# Tuning a minibinder against a Sphaerotilaceae cupredoxin domain

The surface this binder covered was a patch of strands and loops on a cupredoxin domain-containing protein from Sphaerotilaceae, where several glutamates lay beside nonpolar side chains and a pair of glycines. The 86-residue minibinder faced it with its second and third helices and a loop. All structures and binding outcomes here were computed predictions, not measurements.

Target sequence: MRRPVSWRRAAALLTLLMAPLGACRAELPGALLVLQNGRISPAQLELPAGQRLKLRLQNKGPGPIEFENLDLRIEKVLAEGGESFVVLAPMRPGRYRFVDEFHPDTGVFDLVIR

Starting binder: MRRVRRVLREMREGRYKSRRRFKRAIIMALANDIREAIIAAGGNGRFNQEQHDLFNFLAQSARRLYDEQRRRNPEMFAGEEEDDEQ

Predicted structure:
Amino acid sequence: MRRPVSWRRAAALLTLLMAPLGACRAELPGALLVLQNGRISPAQLELPAGQRLKLRLQNKGPGPIEFENLDLRIEKVLAEGGESFVVLAPMRPGRYRFVDEFHPDTGVFDLVIR
Amino acid sequence: MRRVRRVLREMREGRYKSRRRFKRAIIMALANDIREAIIAAGGNGRFNQEQHDLFNFLAQSARRLYDEQRRRNPEMFAGEEEDDEQ
């Protein structure tokens, strides 16, 4: 009768390979945008083309905001103190303007994709 | 939710010819009514995460309701759809 070999090692190897994979997910490139007093900081960022990007949003107030670019189908509403994010599909090089529709005169953010 | 009820009544009366004007009105009404409810319950007016989620859900639901009312009652919303100048 053949000795059971490698079954317990095979199970251990599969478990080892699966267990840490969740912790190794890379974060998307991107940035934090702070909306406060009718302005977006930073007012401009440069990020690479051809990959997904994550823009994190924090509304410091006062009042609600709406972070918008209709060409990209982005329409994010945040109450005062709200935090969220948008994930952008890979974009072609270009300049993309986002506006806070509650402060359209001052609340502008330009994303430069190169 | 006194401000929200007023905005919704005005919307049913066809007073919002522009989706943008309705959106601004209902978002402000929601923000103010929820804040007042928090203060009345002894809070400082700041939303917790559940209140942020509720705010966002209600804002989206109100936009859908506007579109449905406009589709069902086009005469009540007749008039030039103006770009919001402010």

Each step changed the binder, working from the best design so far.

## 1. H52Y

Binder H52, on helix 3, rested against target A79, G81 and G82. The H52Y variant was predicted to engage the target far less strongly than the starting design, and it was dropped.

No reliable bound arrangement emerged. Glycines offer a neighbor little but backbone, so the longer tyrosine may have had nowhere to go.

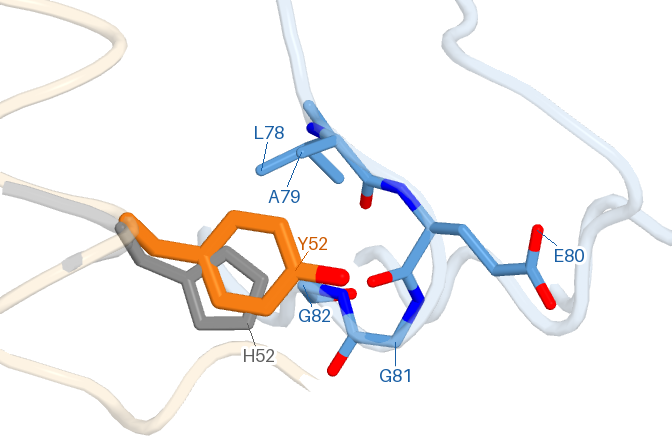
H52Y overlaid on the earlier pose, with the old side chain in gray, the new one in orange, and target L78, A79, E80, G81 and G82 in blue. These views use one predicted model apiece and draw its polar contacts as dashes; a bond that most other predictions lack is treated as absent in the text.

## 2. K23I

Binder K23, on helix 2, lay against target E66 and formed salt bridges with E66, E68 and E75. Predicted binding under K23I was severely impaired, so lysine stayed.

Isoleucine only grazed target E66, although binder R19 picked up a salt bridge to target E75. The likely cost was leaving a cluster of carboxylates facing a hydrocarbon in place of a positive charge.

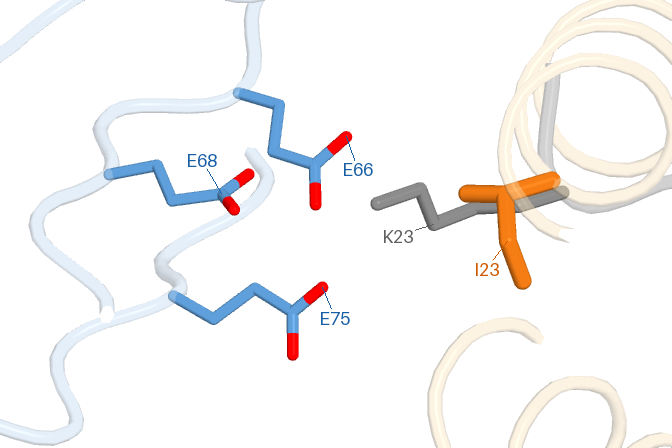
K23I beside target E66, E68 and E75.

## 3. K23G

The same lysine, which bridged the target's glutamate cluster, became glycine. With K23G in place, modelled engagement was worse than for the starting design, and the change was discarded.

Glycine made no lasting contact, and binder R19 again paired with target E75. Lost charge would explain both results at this position. The milder loss here hinted that a branched, nonpolar group suited the site even less than an empty space did.

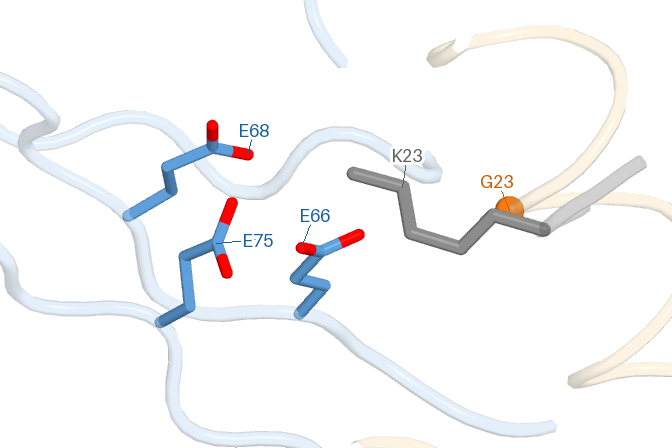
K23G with target E66, E68 and E75.

## 4. R20K/K23E

On helix 2, binder R20 formed a salt bridge with target E101, while binder K23 met the glutamate cluster. The R20K/K23E variant was computed to bind far more weakly than the starting design, and neither change was kept.

The binder could not be placed with confidence. Repulsion between the new glutamate and the acidic cluster was the obvious suspect, since R20K conserved its charge, but the two effects were not separated.

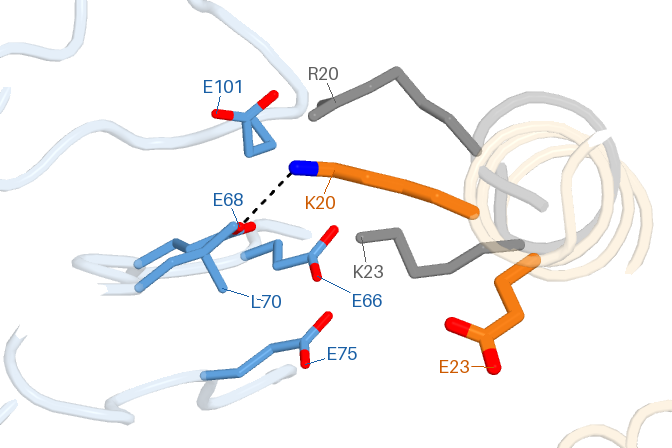
R20K/K23E near target E66, E68, L70, E75 and E101.

## 5. I27V/M28V

Binder I27 and M28, on helix 2, both leaned on target P64 and F102, and I27 also reached target V77. Binding under I27V/M28V was predicted to be impaired, so both original residues remained.

V27 kept the same partners, but V28 only brushed target F102, and binder K23 stopped packing against target E66. New links from binder R19 to target E75 and from binder R24 to the target E101 backbone did not compensate. The shorter side chains probably covered the nonpolar patch less fully.

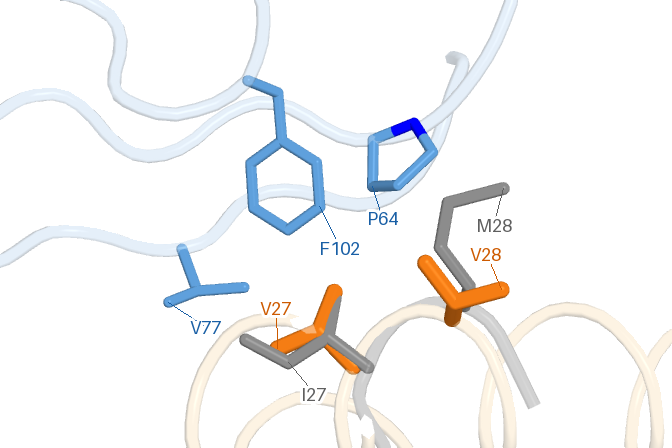
I27V/M28V against target P64, V77 and F102.

## 6. R20S/M28V

Binder R20 paired with target E101, and binder M28 covered target P64 and F102. With R20S/M28V in place, predicted engagement fell below that of the starting design, and the pair was set aside.

Serine had no stable partner and valine retained only target F102, while binder N56 settled against target V77. The missing salt bridge, the reduced packing or both could have been responsible.

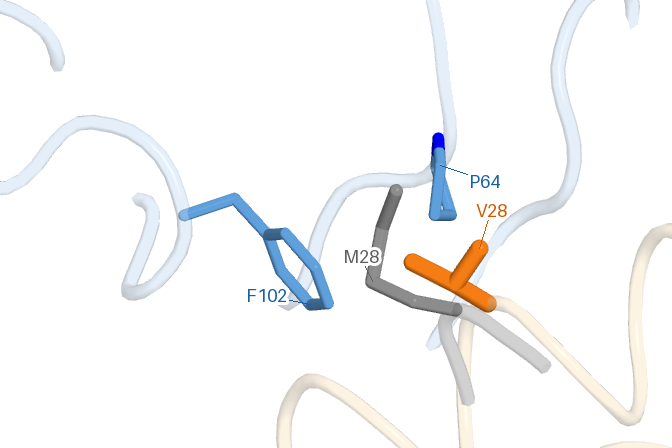
M28V with target P64 and F102.

## 7. Q60M

Binder Q60, on helix 3, had no persistent contact with the target. The Q60M variant was predicted to engage more strongly than the starting design and became the best design so far.

Methionine had no persistent contact either. Elsewhere, binder R19 gained a salt bridge to target E75, and binder R24 a hydrogen bond to the target E101 backbone. Both had also appeared in a weaker variant, so the contacts did not readily explain the gain.

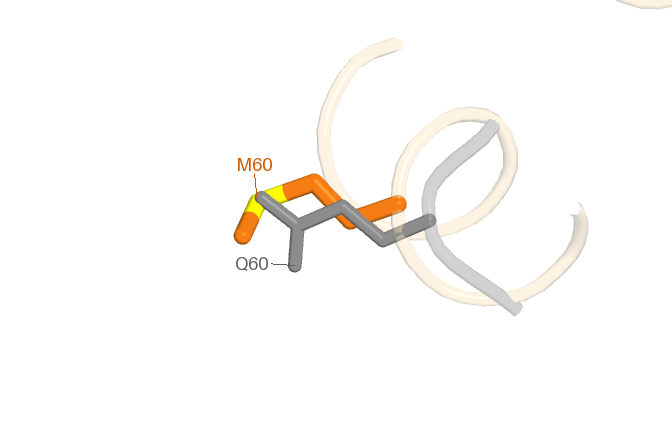
Q60M, with no target residue near enough to be drawn.

## 8. N56P/R63I

On helix 3, binder N56 lightly touched target V77, and binder R63 formed a salt bridge with target E75. Predicted binding under N56P/R63I was greatly improved over the Q60M design, and all three changes were carried forward.

P56 packed against target V77, while I63 made no regular contact. Binder F55 gained target P64, binder A59 gained target V77 and binder M60 reached target E75, although binder H52 lost target A79. Helix 3 may have reseated more snugly, perhaps because proline can bend a helix. Binder R19 and K23 still paired with target E75, which may have made R63 dispensable. Neither change was tested alone.

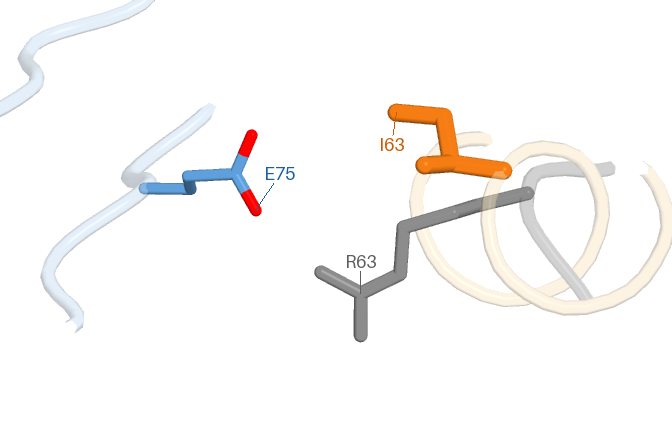
R63I beside target E75.

## 9. I27L/H52Y

Binder I27 now touched target P64, E66, V77 and F102, and binder H52 lay over target G81 and G82. With I27L/H52Y in place, computed engagement was far worse than for the best design so far, which was retained.

There was no dependable pose to inspect. H52Y alone had done similar damage in step 1 and could have sufficed here, leaving the leucine's share unknown.

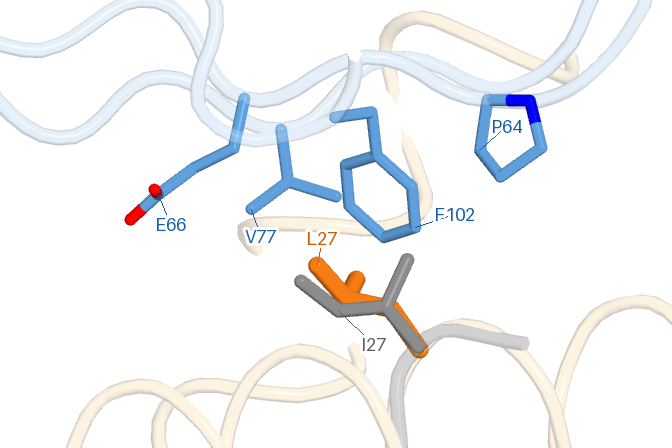
I27L overlaid on the earlier pose, with target P64, E66, V77 and F102.

## 10. R20Q/R24K

Two helix 2 arginines held target E101: R20 by a salt bridge and R24 by a hydrogen bond to its backbone. The R20Q/R24K variant was predicted to bind much less strongly than the best design so far and was rejected.

Its placement on the target was uncertain. Glutamine lacks the charge, and lysine lacks arginine's reach and broad hydrogen-bonding group, so together they may have released this target loop.

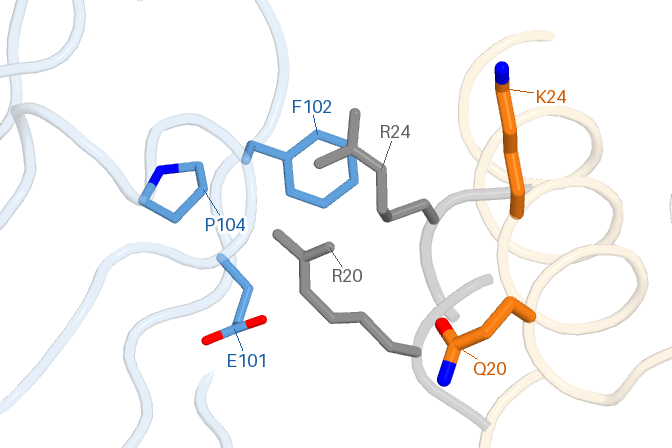
R20Q/R24K superimposed on the earlier pose, near target E101, F102 and P104.

## 11. F55N/A59V

On helix 3, binder F55 spanned target P64, V77, L78 and A79, and binder A59 sat against target V77. Modelled binding under F55N/A59V was badly impaired, and neither change survived.

No convincing complex was obtained. Replacing the ring with a small polar amide plausibly removed central hydrophobic packing, and valine may have added crowding.

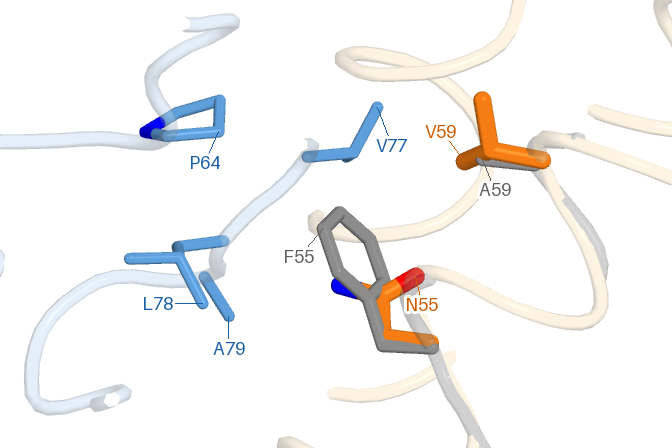
F55N/A59V overlaid on the earlier pose, with target P64, V77, L78 and A79.

## 12. R20I

This step changed binder R20, the salt-bridge partner of target E101, on its own. With R20I in place, the target was predicted to be engaged less well than by the best design so far, so arginine stayed.

Isoleucine only skimmed target E101, while binder R24 gained packing on target F102. The result suggested that the charge pair was useful, consistent with the losses in the variants carrying serine or glutamine here.

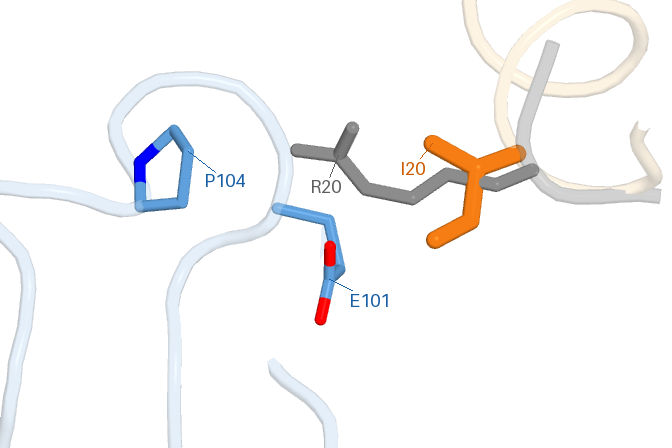
R20I near target E101 and P104.

## 13. R19E/I27L

Binder R19, on helix 2, paired with target E75, and binder I27 nestled among target P64, E66, V77 and F102. The R19E/I27L variant was computed to engage far less strongly than the best design so far and was dropped.

E19 found no steady partner, and L27 kept only target V77 and F102. Binder P56, A59 and M60 lost their packing, although binder A31 and H52 gained target P64 and A79, respectively. Charge reversal and altered branching may together have shifted the binder.

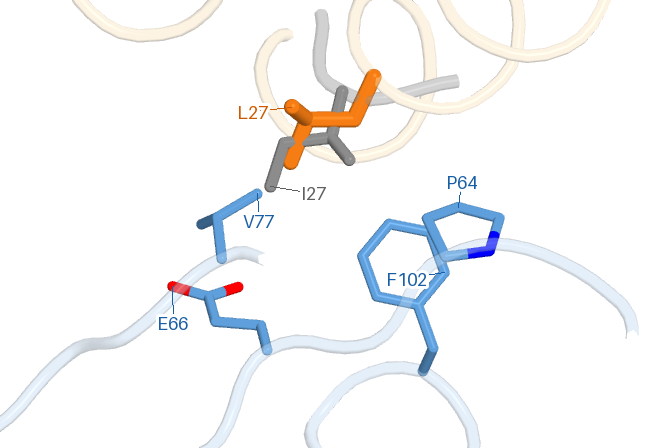
I27L among target P64, E66, V77 and F102.

## 14. F55W

Binder F55 lay across target P64, V77, L78 and A79. Under F55W, predicted binding was sharply impaired, and phenylalanine was kept.

The variant had no trustworthy pose. Tryptophan is also aromatic, so its greater bulk probably did not fit the space between the two proteins.

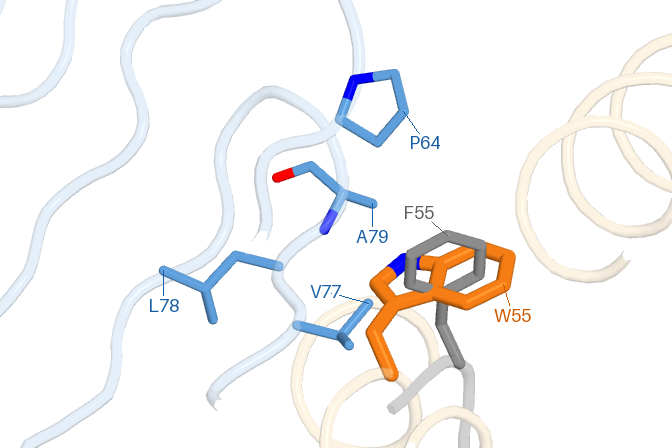
F55W superimposed on the earlier pose, with target P64, V77, L78 and A79.

## 15. R19P/A59V

Binder R19 bridged to target E75, and binder A59 touched target V77. With R19P/A59V in place, modelled engagement was worse than for the best design so far, and both changes were discarded.

Proline made no lasting contact, and valine, despite being larger than alanine, hardly reached target V77. Binder H52 regained target A79, but binder K23, F55 and P56 lost target E68, P64 and V77, respectively. Lost charge, a disturbed helix 2 or extra bulk on helix 3 could each have loosened the fit.

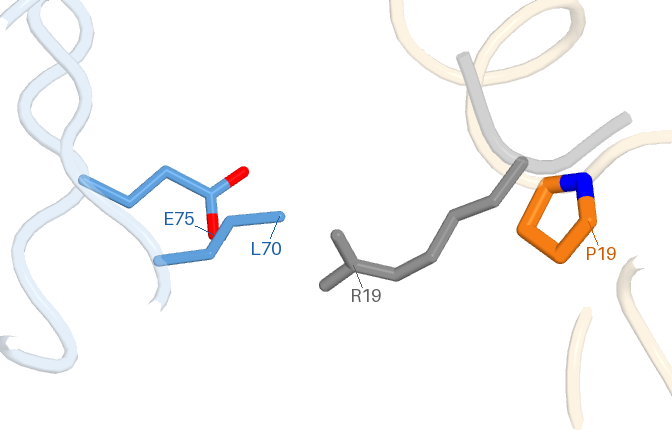
R19P beside target L70 and E75.

## 16. R19Q/R24Y

Binder R19 paired with target E75, while binder R24 hydrogen-bonded to the target E101 backbone. The R19Q/R24Y variant was predicted to bind far more weakly than the best design so far and was not kept.

Glutamine had no stable contact, tyrosine rested on target F102, and binder A59 came away from target V77. The new aromatic packing apparently could not make up for removing two positive charges opposite an acidic surface.

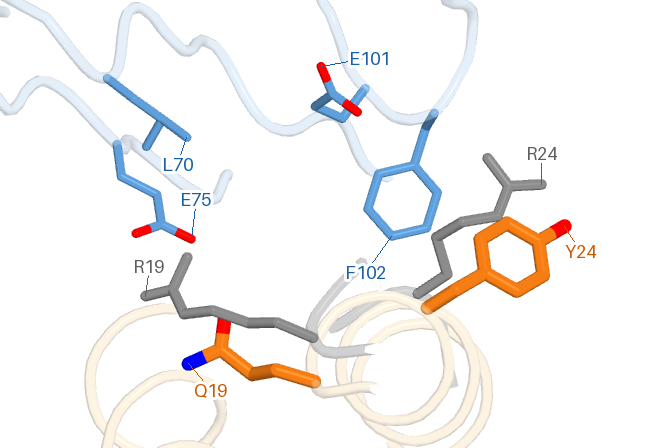
R19Q/R24Y with target L70, E75, E101 and F102.

## What this target wants from a binder

The best design overall came from step 8 and carried N56P/Q60M/R63I. Its predicted binding was far better than that of the start, and its interface was modelled with confidence.

Final binder: MRRVRRVLREMREGRYKSRRRFKRAIIMALANDIREAIIAAGGNGRFNQEQHDLFPFLAMSAIRLYDEQRRRNPEMFAGEEEDDEQ

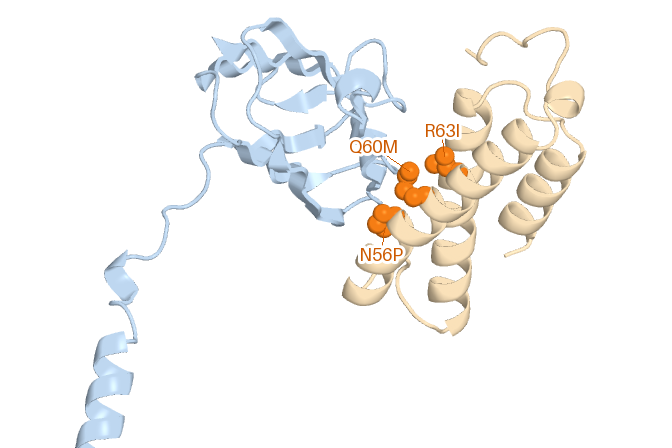
The whole final complex, with the target in pale blue, the binder in pale orange, and the side chains changed by N56P/Q60M/R63I as orange spheres.

The predictions favored positive side chains along helix 2: K23 facing target E66, E68 and E75, R19 beside target E75, and R20 and R24 at target E101. Single changes supported K23 and R20 directly, whereas the evidence for R19 and R24 came from pairs.

Over target P64, V77, A79 and F102, they favored closely fitted nonpolar packing from binder I27, M28 and F55, with histidine at binder position 52 against the target's glycines. Binder F47 also touched target A79 but was never varied. Helix 3 did best with P56, M60 and I63 together and a small A59 beside target V77, even at the cost of a salt bridge.

The predictions argued against removing or reversing the positive charges on helix 2's contact face, shortening binder I27 and M28 together, or putting larger rings at binder positions 52 and 55. Variants containing I27L, F55N or A59V also lost predicted binding, although those changes were only tried alongside others.